# A nanobody against ribosomal protein bL21

A glutamate on one strand of bacterial large ribosomal subunit protein bL21 lies where the nanobody's CDR2 and CDR3 loops meet. Around it, this target offers more acidic side chains, a small hydrophobic patch and backbone available for hydrogen bonding.

Target sequence: MYAVVETGGKQYRVQEGDSLVVERLDAPADGEVALERVLLVADGETCKVGTPVVDGARVVARVEKHLRGPKVTVFTYKAKKNQHRKLGHRQELTRLRIEKIEG

Starting nanobody: EVQLVESGGGVVQPGGSLRLSCAASGFTFRDYGMYWYRQAAGIERELIASINSGGNTNYVDSVKGRFTISRDNSENTMYLQMNSLRAEDTGLYYCAANELYSVLTGRGTSYWGQGTLVTVSS

Co-folded model of the target and the binder:
């Protein structure tokens, strides 16, 4: 059994027991999270495809930790002055443990 | 008003048992995950056991096989059965409740109790 969920503008194929890293969620560590935008649920021979979401489906996950991604360098231009400014940036992320696919 | 009230703490000898209770009111208990935290002197509060709204449990390794978390949704109460207690189990035990966080709405609420003291000494 697996599902396709959408969060943070990205889609993820998940099964129960998977570890998943998504854009930062404001849930507490070890807290439970509902991912309600479920685009597809596949269970053996059956497949429910959303239009755009599968009604009544959700994925329940547990927050394992909050973390930051690798540091990246972001350049900006000011067209009239041809200036460059280097900025350090790290994406805020949350690691989830998928506990149950409902729906 | 929301309340989480811990009880059942006390003084016990090594190898003994205690049963902690957390009575909840002011929210829909069945919809919340419930948690036991422990804080020893000079140490940050640590999660030791959890039970989600569906009844699934997790434990840290140091308490597995000795502690059992449970909940009774009809009584709005969570329990922690602590067996084979050791000196290192001494600390202040806190109950916590976390609402299922909805990614769709961005909402989820957390509540904390005041703690009940457990002392394991010979």
């Amino acid at each position: 059994m697996y599902a396709v969920v959408e969060t943070g503008g990205k889609q993820y194929r998940v099964q129960e027991g998977d570890s998943l890293v998504v854009e930062r969620l404001d849930a507490p560590a070890d807290g439970e999270v509902a991912l309600e935008r479920v685009l597809l649920v596949a269970d053996g021979e059956t497949c429910k495809v959303g239009t755009p979401v599968v009604d009544g489906a959700r994925v329940v996950a547990r927050v394992e930790k909050h973390l930051r991604g690798p540091k990246v360098t972001v350049f900006t231009y000011k067209a009239k002055k041809n200036q460059h400014r280097k900025l350090g940036h790290r994406q805020e992320l949350t690691r989830l443990r998928i506990e149950k696919i409902e729906g | 008003e929301v309340q989480l009230v811990e009880s059942g703490g006390g003084v016990v000898q090594p190898g003994g048992s205690l049963r902690l209770s957390c009575a909840a009111s002011g929210f829909t208990f069945r919809d919340y995950g419930m948690y036991w935290y422990r804080q020893a002197a000079g140490i940050e509060r640590e999660l030791i056991a959890s039970i989600n709204s569906g009844g699934n449990t997790n434990y840290v390794d140091s308490v597995k096989g000795r502690f059992t978390i449970s909940r009774d949704n009809s009584e709005n109460t969570m329990y922690l059965q602590m067996n084979s207690l050791r000196a290192e189990d001494t600390g202040l035990y806190y109950c916590a409740a976390n609402e299922l966080y909805s990614v769709l709405t961005g909402r989820g609420t957390s509540y904390w109790g005041q703690g009940t003291l457990v002392t394991v000494s010979s």

All structures and outcomes here come from computation, not from measurement. Numbering runs sequentially along each chain, without an antibody scheme.

The glutamate is target Glu32. Binder residues 100 to 104, in CDR3, run alongside the target from Glu32 to Glu36, while binder Tyr35 and Leu47 rest against target Asp30. Every mutation is in the binder. Each mutant is built on and compared with the baseline, the best design so far, and only an improvement replaces it.

## CDR2 and CDR3 along the target strand

If we make Asn58Trp/Leu100Tyr, do we lose affinity? Yes, predicted affinity falls sharply. In the baseline, Leu100 lies against target Glu32, Val33 and Ala34, while Asn58 only grazes target Arg62. The mutant cannot be placed reliably on the target. Either aromatic ring might crowd the interface, but this pair cannot separate their effects.

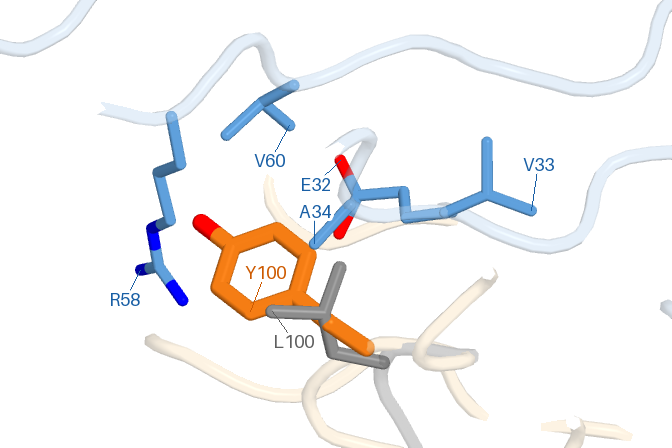
Leu100Tyr, with the old side chain gray, the new one orange, and target residues including Glu32, Val33 and Ala34 blue. These views use one predicted model apiece and draw its polar contacts as dashes; the text goes by what most predictions agree on, which may be fewer bonds.

Is this binder improved by Ser53Thr? It appears not; predicted binding hardly changes, so serine stays. Both residues make only glancing contact with target Glu32. Threonine keeps the hydroxyl and adds a methyl group, which seems neither to help nor to obstruct at this CDR2 position.

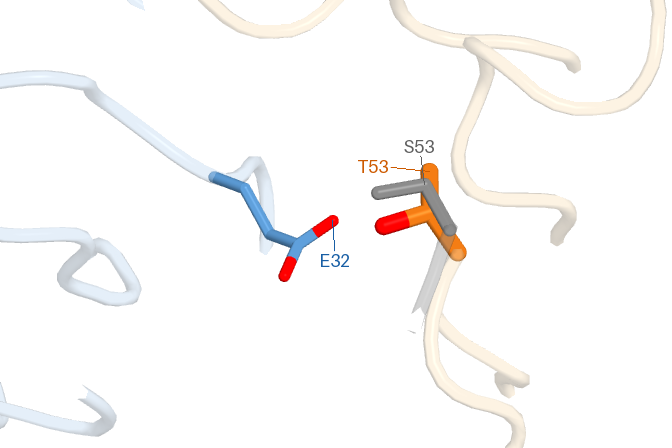
Ser53Thr beside target Glu32.

With Val103Ile, does the binder become less sticky toward the target? Yes, it is predicted to be far less sticky. Val103 nestles against target Leu25 and Leu35, and its backbone hydrogen-bonds to target Ala34 and Glu36. No dependable complex emerges with isoleucine. It is only one carbon larger, which suggests a snug site where extra bulk could push the backbones apart.

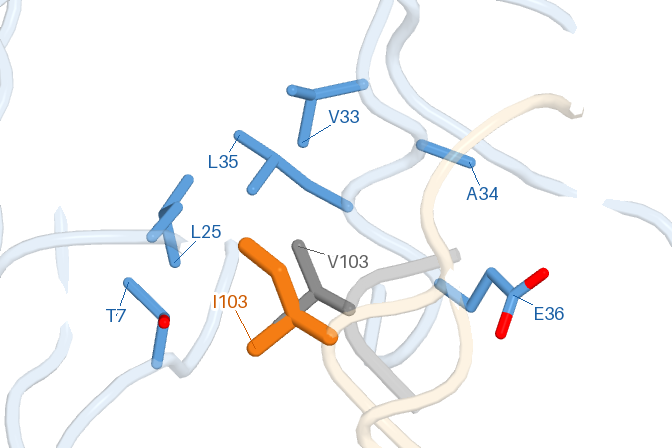
Val103Ile among target Leu25, Ala34, Leu35 and Glu36.

What happens to binding when the binder carries Asn58Lys/Ser102Ile? It is predicted to deteriorate badly. Ser102 hydrogen-bonds to target Glu36, whereas Asn58 merely brushes target Arg62. Isoleucine has no hydroxyl to offer the carboxylate, a plausible cost, but the mutant's placement is uncertain and lysine may share the blame.

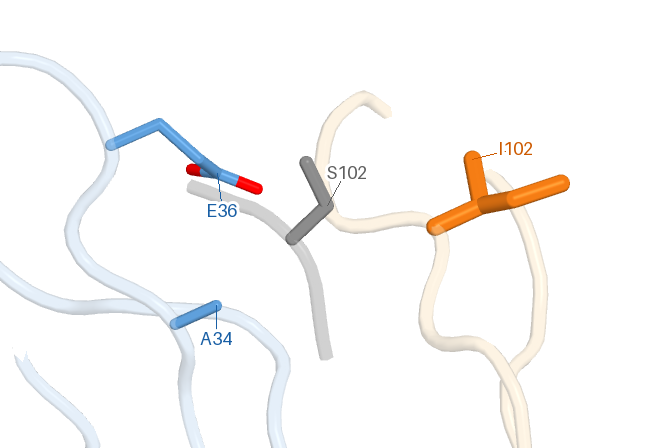
Ser102Ile near target Ala34 and Glu36, with the mutant laid onto the earlier design's pose.

Should we worry that Ser53Thr/Asn58Arg might harm binding? No, it is predicted to enhance it, and both mutations join the baseline. Thr53 still only skims target Glu32, but Arg58 lies against target Arg62, which asparagine scarcely reaches. Since Ser53Thr alone is neutral, arginine is the likelier contributor. Its flat guanidinium group can stack against another arginine, although the like charges are unfavorable, so the contacts explain the gain only partly.

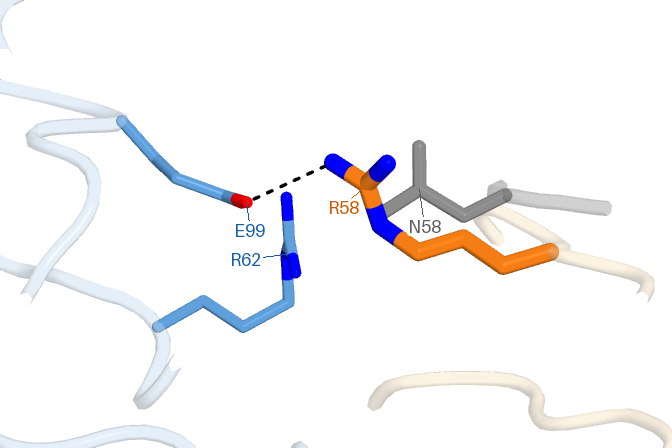
Asn58Arg near target Arg62 and Glu99.

## CDR3 and the target's flanking loops

If we make Tyr101Arg/Leu104Ile, do we lose affinity? Yes, computed affinity drops steeply, and the bound arrangement becomes uncertain. Tyr101 covers target Leu25, Asp26, Ala27 and Val33 while pairing its backbone with target Glu32 and Ala34. Leu104 touches target Glu36 and Arg37. Losing the broad aromatic ring could loosen this packing, though isoleucine's branch near the backbone might also interfere.

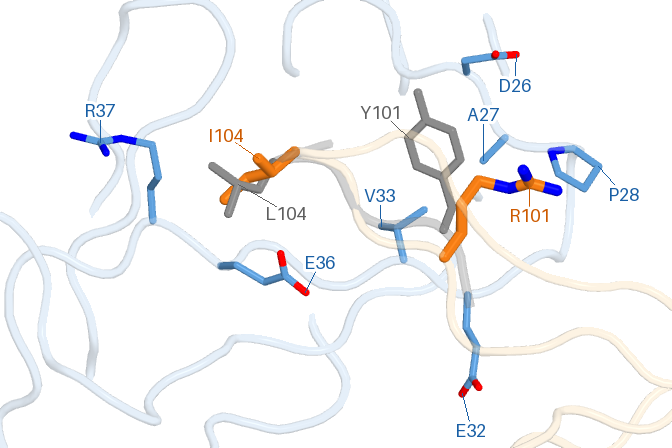
Tyr101Arg/Leu104Ile with target Asp26, Ala27, Val33, Glu36 and Arg37.

Is this binder improved by Asn52Ser/Leu104Arg? It appears so: modelled binding strengthens, and both mutations carry forward. Ser52 gives up asparagine's hydrogen bond to target Glu32 but touches both Glu32 and Arg62. Nearby, binder Ser50 gains hydrogen bonds to target Asp30 and Arg62, and the binder's Thr53 backbone bonds to target Glu32.

Arg104 keeps the backbone hydrogen bond and packing with target Glu36 but loses contact with target Arg37. A positive charge may suit the neighboring glutamate, and a smaller residue 52 may let CDR2 settle. Neither mutation can be credited alone.

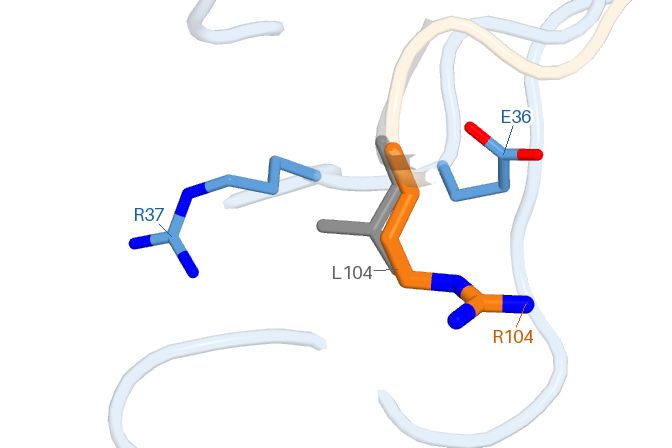
Leu104Arg beside target Glu36 and Arg37.

## The surface around target Asp30, Glu32 and Arg62

Does Ser50Phe/Ser102Glu make the binder less sticky? Yes, much less by prediction, with no trustworthy placement. Both serines are hydrogen-bonded in the baseline, Ser50 to target Asp30 and Arg62, and Ser102 to target Glu36. Phenylalanine would bring a nonpolar ring among charges, and glutamate would face another carboxylate. Either could account for the loss.

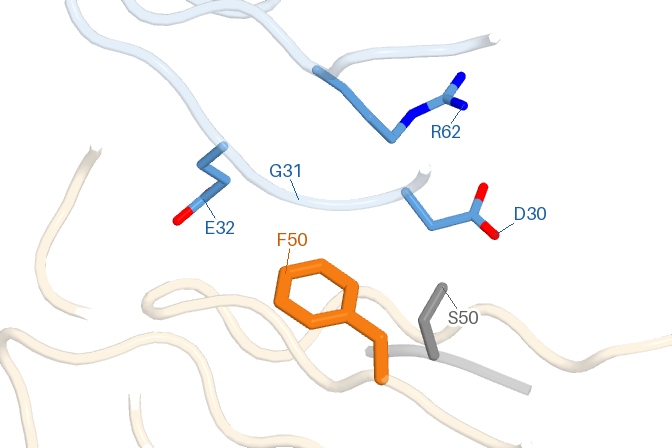
Ser50Phe near target Asp30, Glu32 and Arg62.

What happens to binding with Gly33Asp/Ser50Ile? It is expected to weaken greatly, and the mutant finds no convincing position on the target. Gly33, in CDR1, sits at the fringe of target Glu32, so aspartate might be repelled there. Isoleucine, meanwhile, cannot reproduce Ser50's hydrogen bonds to target Asp30 and Arg62. Their separate costs are unknown.

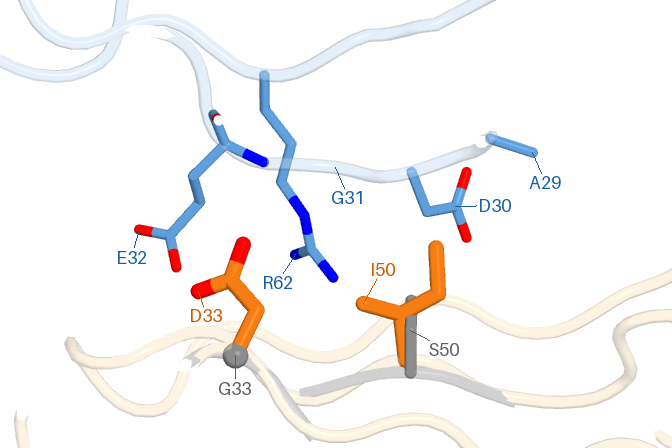
Gly33Asp/Ser50Ile near target Asp30, Glu32 and Arg62, with the mutant laid onto the earlier design's pose.

Should we worry about what Ser52Gly does to binding? No, predicted binding improves, and glycine enters the baseline. Ser52 rests against target Glu32 and Arg62, whereas Gly52 hardly reaches Glu32. Binder Ser50 loses its hydrogen bonds, and the binder's Asn56 backbone loses its bond to target Arg62. Binder Tyr101, however, gains a hydrogen bond to the backbone of target Asp26. Glycine may allow the loops to sit more comfortably, but this exchange of contacts does not clearly explain the improvement.

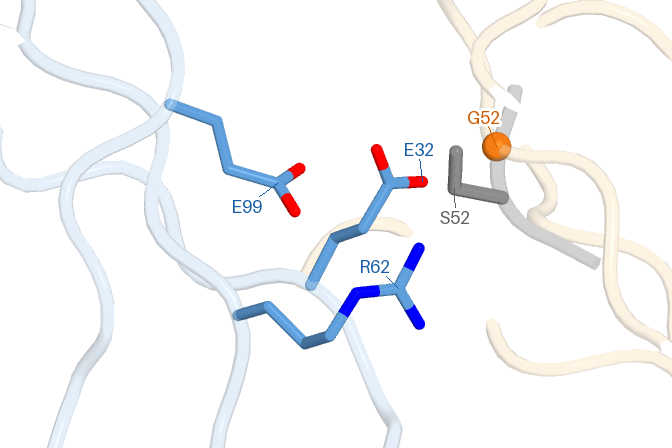
Ser52Gly with target Glu32, Arg62 and Glu99.

## Across the interface, from target Pro28 to Arg62

If we make Leu100Tyr on its own, do we lose affinity? Yes, the predicted loss is large. Leucine's contacts with target Glu32, Val33 and Ala34 give way to a complex too uncertain to interpret. With no accompanying mutation, the loss belongs to tyrosine, whose longer, rigid side chain probably fits poorly against the strand.

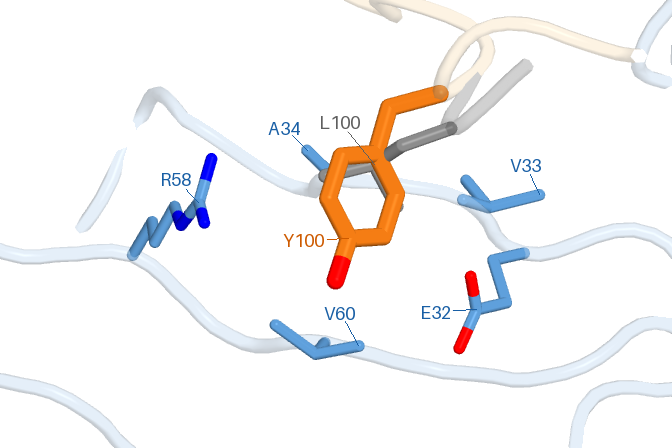
Leu100Tyr beside target Glu32, Val33 and Ala34.

Is the binder improved by Thr53Ala/Arg58Lys? It appears not; computed binding is far worse, with no reliable bound structure. In this baseline, Thr53 hydrogen-bonds to target Glu32 through both side chain and backbone. Binder Arg58 forms a salt bridge with target Asp30 and lies against target Arg62. Alanine removes the hydroxyl, while lysine keeps the charge but lacks arginine's reach and flat end. Either change may matter.

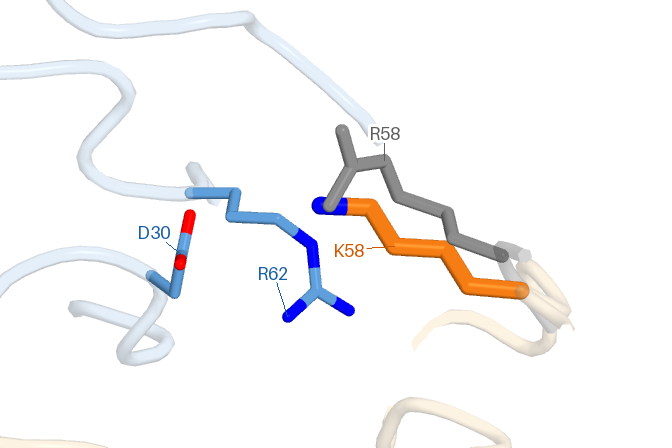
Arg58Lys near target Asp30 and Arg62.

With Ser102Asn, does the binder become less sticky? Yes, it is modelled as much less sticky. Asparagine hydrogen-bonds to target Glu36 just as serine does, yet the binder's Val103 backbone loses its bond to that glutamate, and binder Asn56 loses its bond to target Glu99. The larger side chain seems to keep its own contact at the expense of the surrounding geometry.

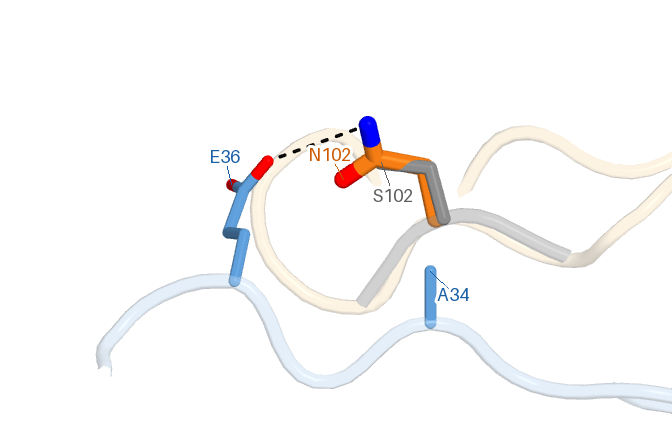
Ser102Asn beside target Ala34 and Glu36.

What happens when the binder carries Ser50Tyr? Predicted binding deteriorates. Ser50 has no consistent target contact in this baseline, whereas tyrosine hydrogen-bonds to target Glu32 and presses against Glu32 and Arg62. These added contacts do not explain the decline. Perhaps the ring crowds the charged groups or shields them from water.

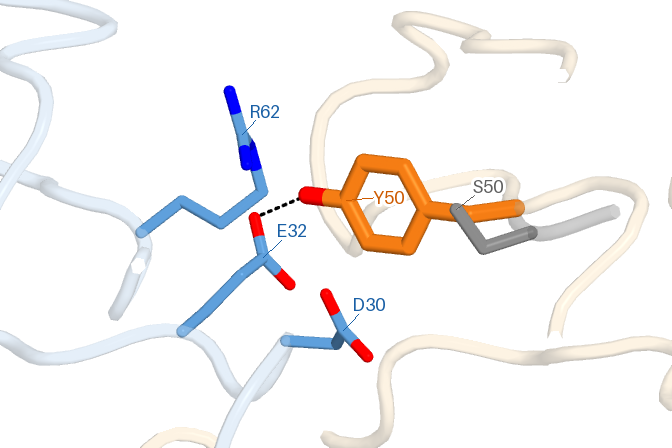
Ser50Tyr among target Asp30, Glu32 and Arg62.

Should we worry that Asn98Gln might harm binding? Yes, it is predicted to worsen greatly. Either amide at this CDR3 position rests on target Pro28. Binder Ser50 and the Asn56 backbone regain hydrogen bonds to target Arg62, but binder Tyr101 loses its bond to the target's Asp26 backbone. The extra methylene may shift CDR3 against the target loop.

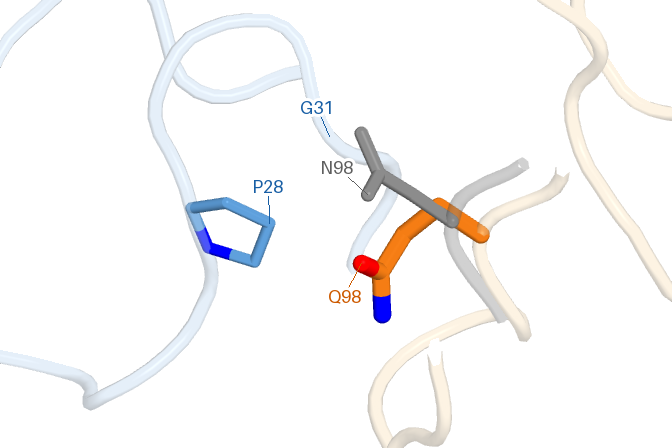
Asn98Gln near target Pro28 and Gly31.

If we make Gly33Ala/Asn98Gln, do we lose affinity? Yes, expected affinity falls a long way. Ala33 meets target Glu32 more fully than glycine does, and Gln98 stays on target Pro28. Binder Val103 gains packing with target Ala34 but loses its backbone bond to target Glu36, and binder Tyr101 loses its bond to target Asp26. Asn98Gln is very costly alone, so we can say only that alanine does not rescue it.

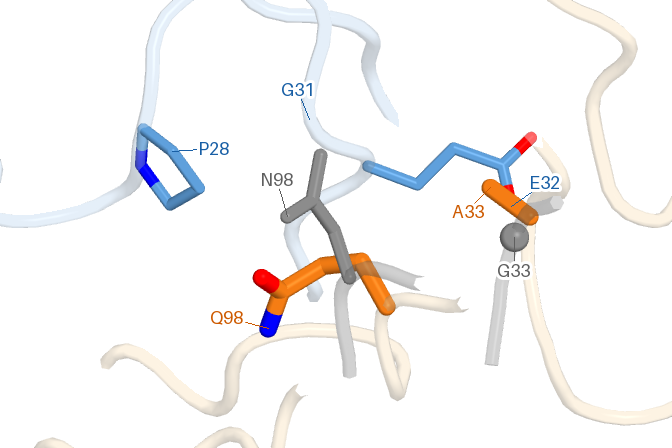
Gly33Ala/Asn98Gln with target Pro28, Gly31 and Glu32.

## The whole interface

The best design carries Asn52Gly/Ser53Thr/Asn58Arg/Leu104Arg and is predicted to bind far better than the start, with a confidently modelled interface.

Final nanobody: EVQLVESGGGVVQPGGSLRLSCAASGFTFRDYGMYWYRQAAGIERELIASIGTGGNTRYVDSVKGRFTISRDNSENTMYLQMNSLRAEDTGLYYCAANELYSVRTGRGTSYWGQGTLVTVSS

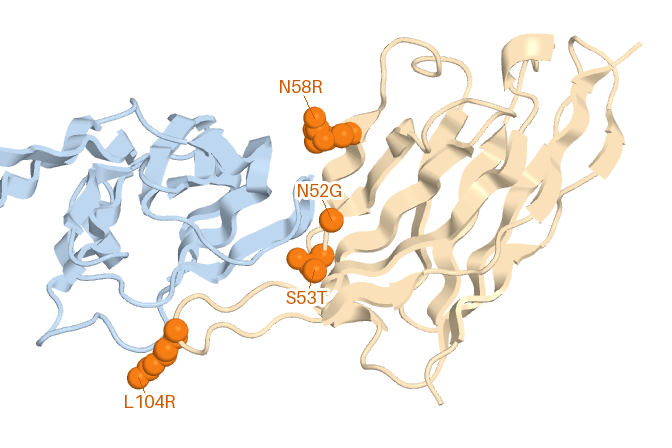
The final complex, with the target pale blue, the binder pale orange and side chains that differ from the start as orange spheres.

The predictions favor a CDR3 that pairs its backbone with target Glu32 and Ala34 and fits closely around them. On the binder, that means leucine at 100, tyrosine at 101 and valine at 103 for packing, with compact polar residues, asparagine and serine, at 98 and 102.

They also favor polar or positive partners for the target's acids. Binder Thr53 meets target Glu32, binder Tyr35 and Arg58 meet target Asp30, and binder Ser102 and Arg104 meet target Glu36, although neither arginine is tested alone. Small residues fare best at binder positions 50 and 52.

The changes to avoid are bulk at 50, tyrosine at 100 and, more tentatively, acidic residues at 33 or 102. Even modest enlargement at 98, 102 or 103 carries a large predicted cost.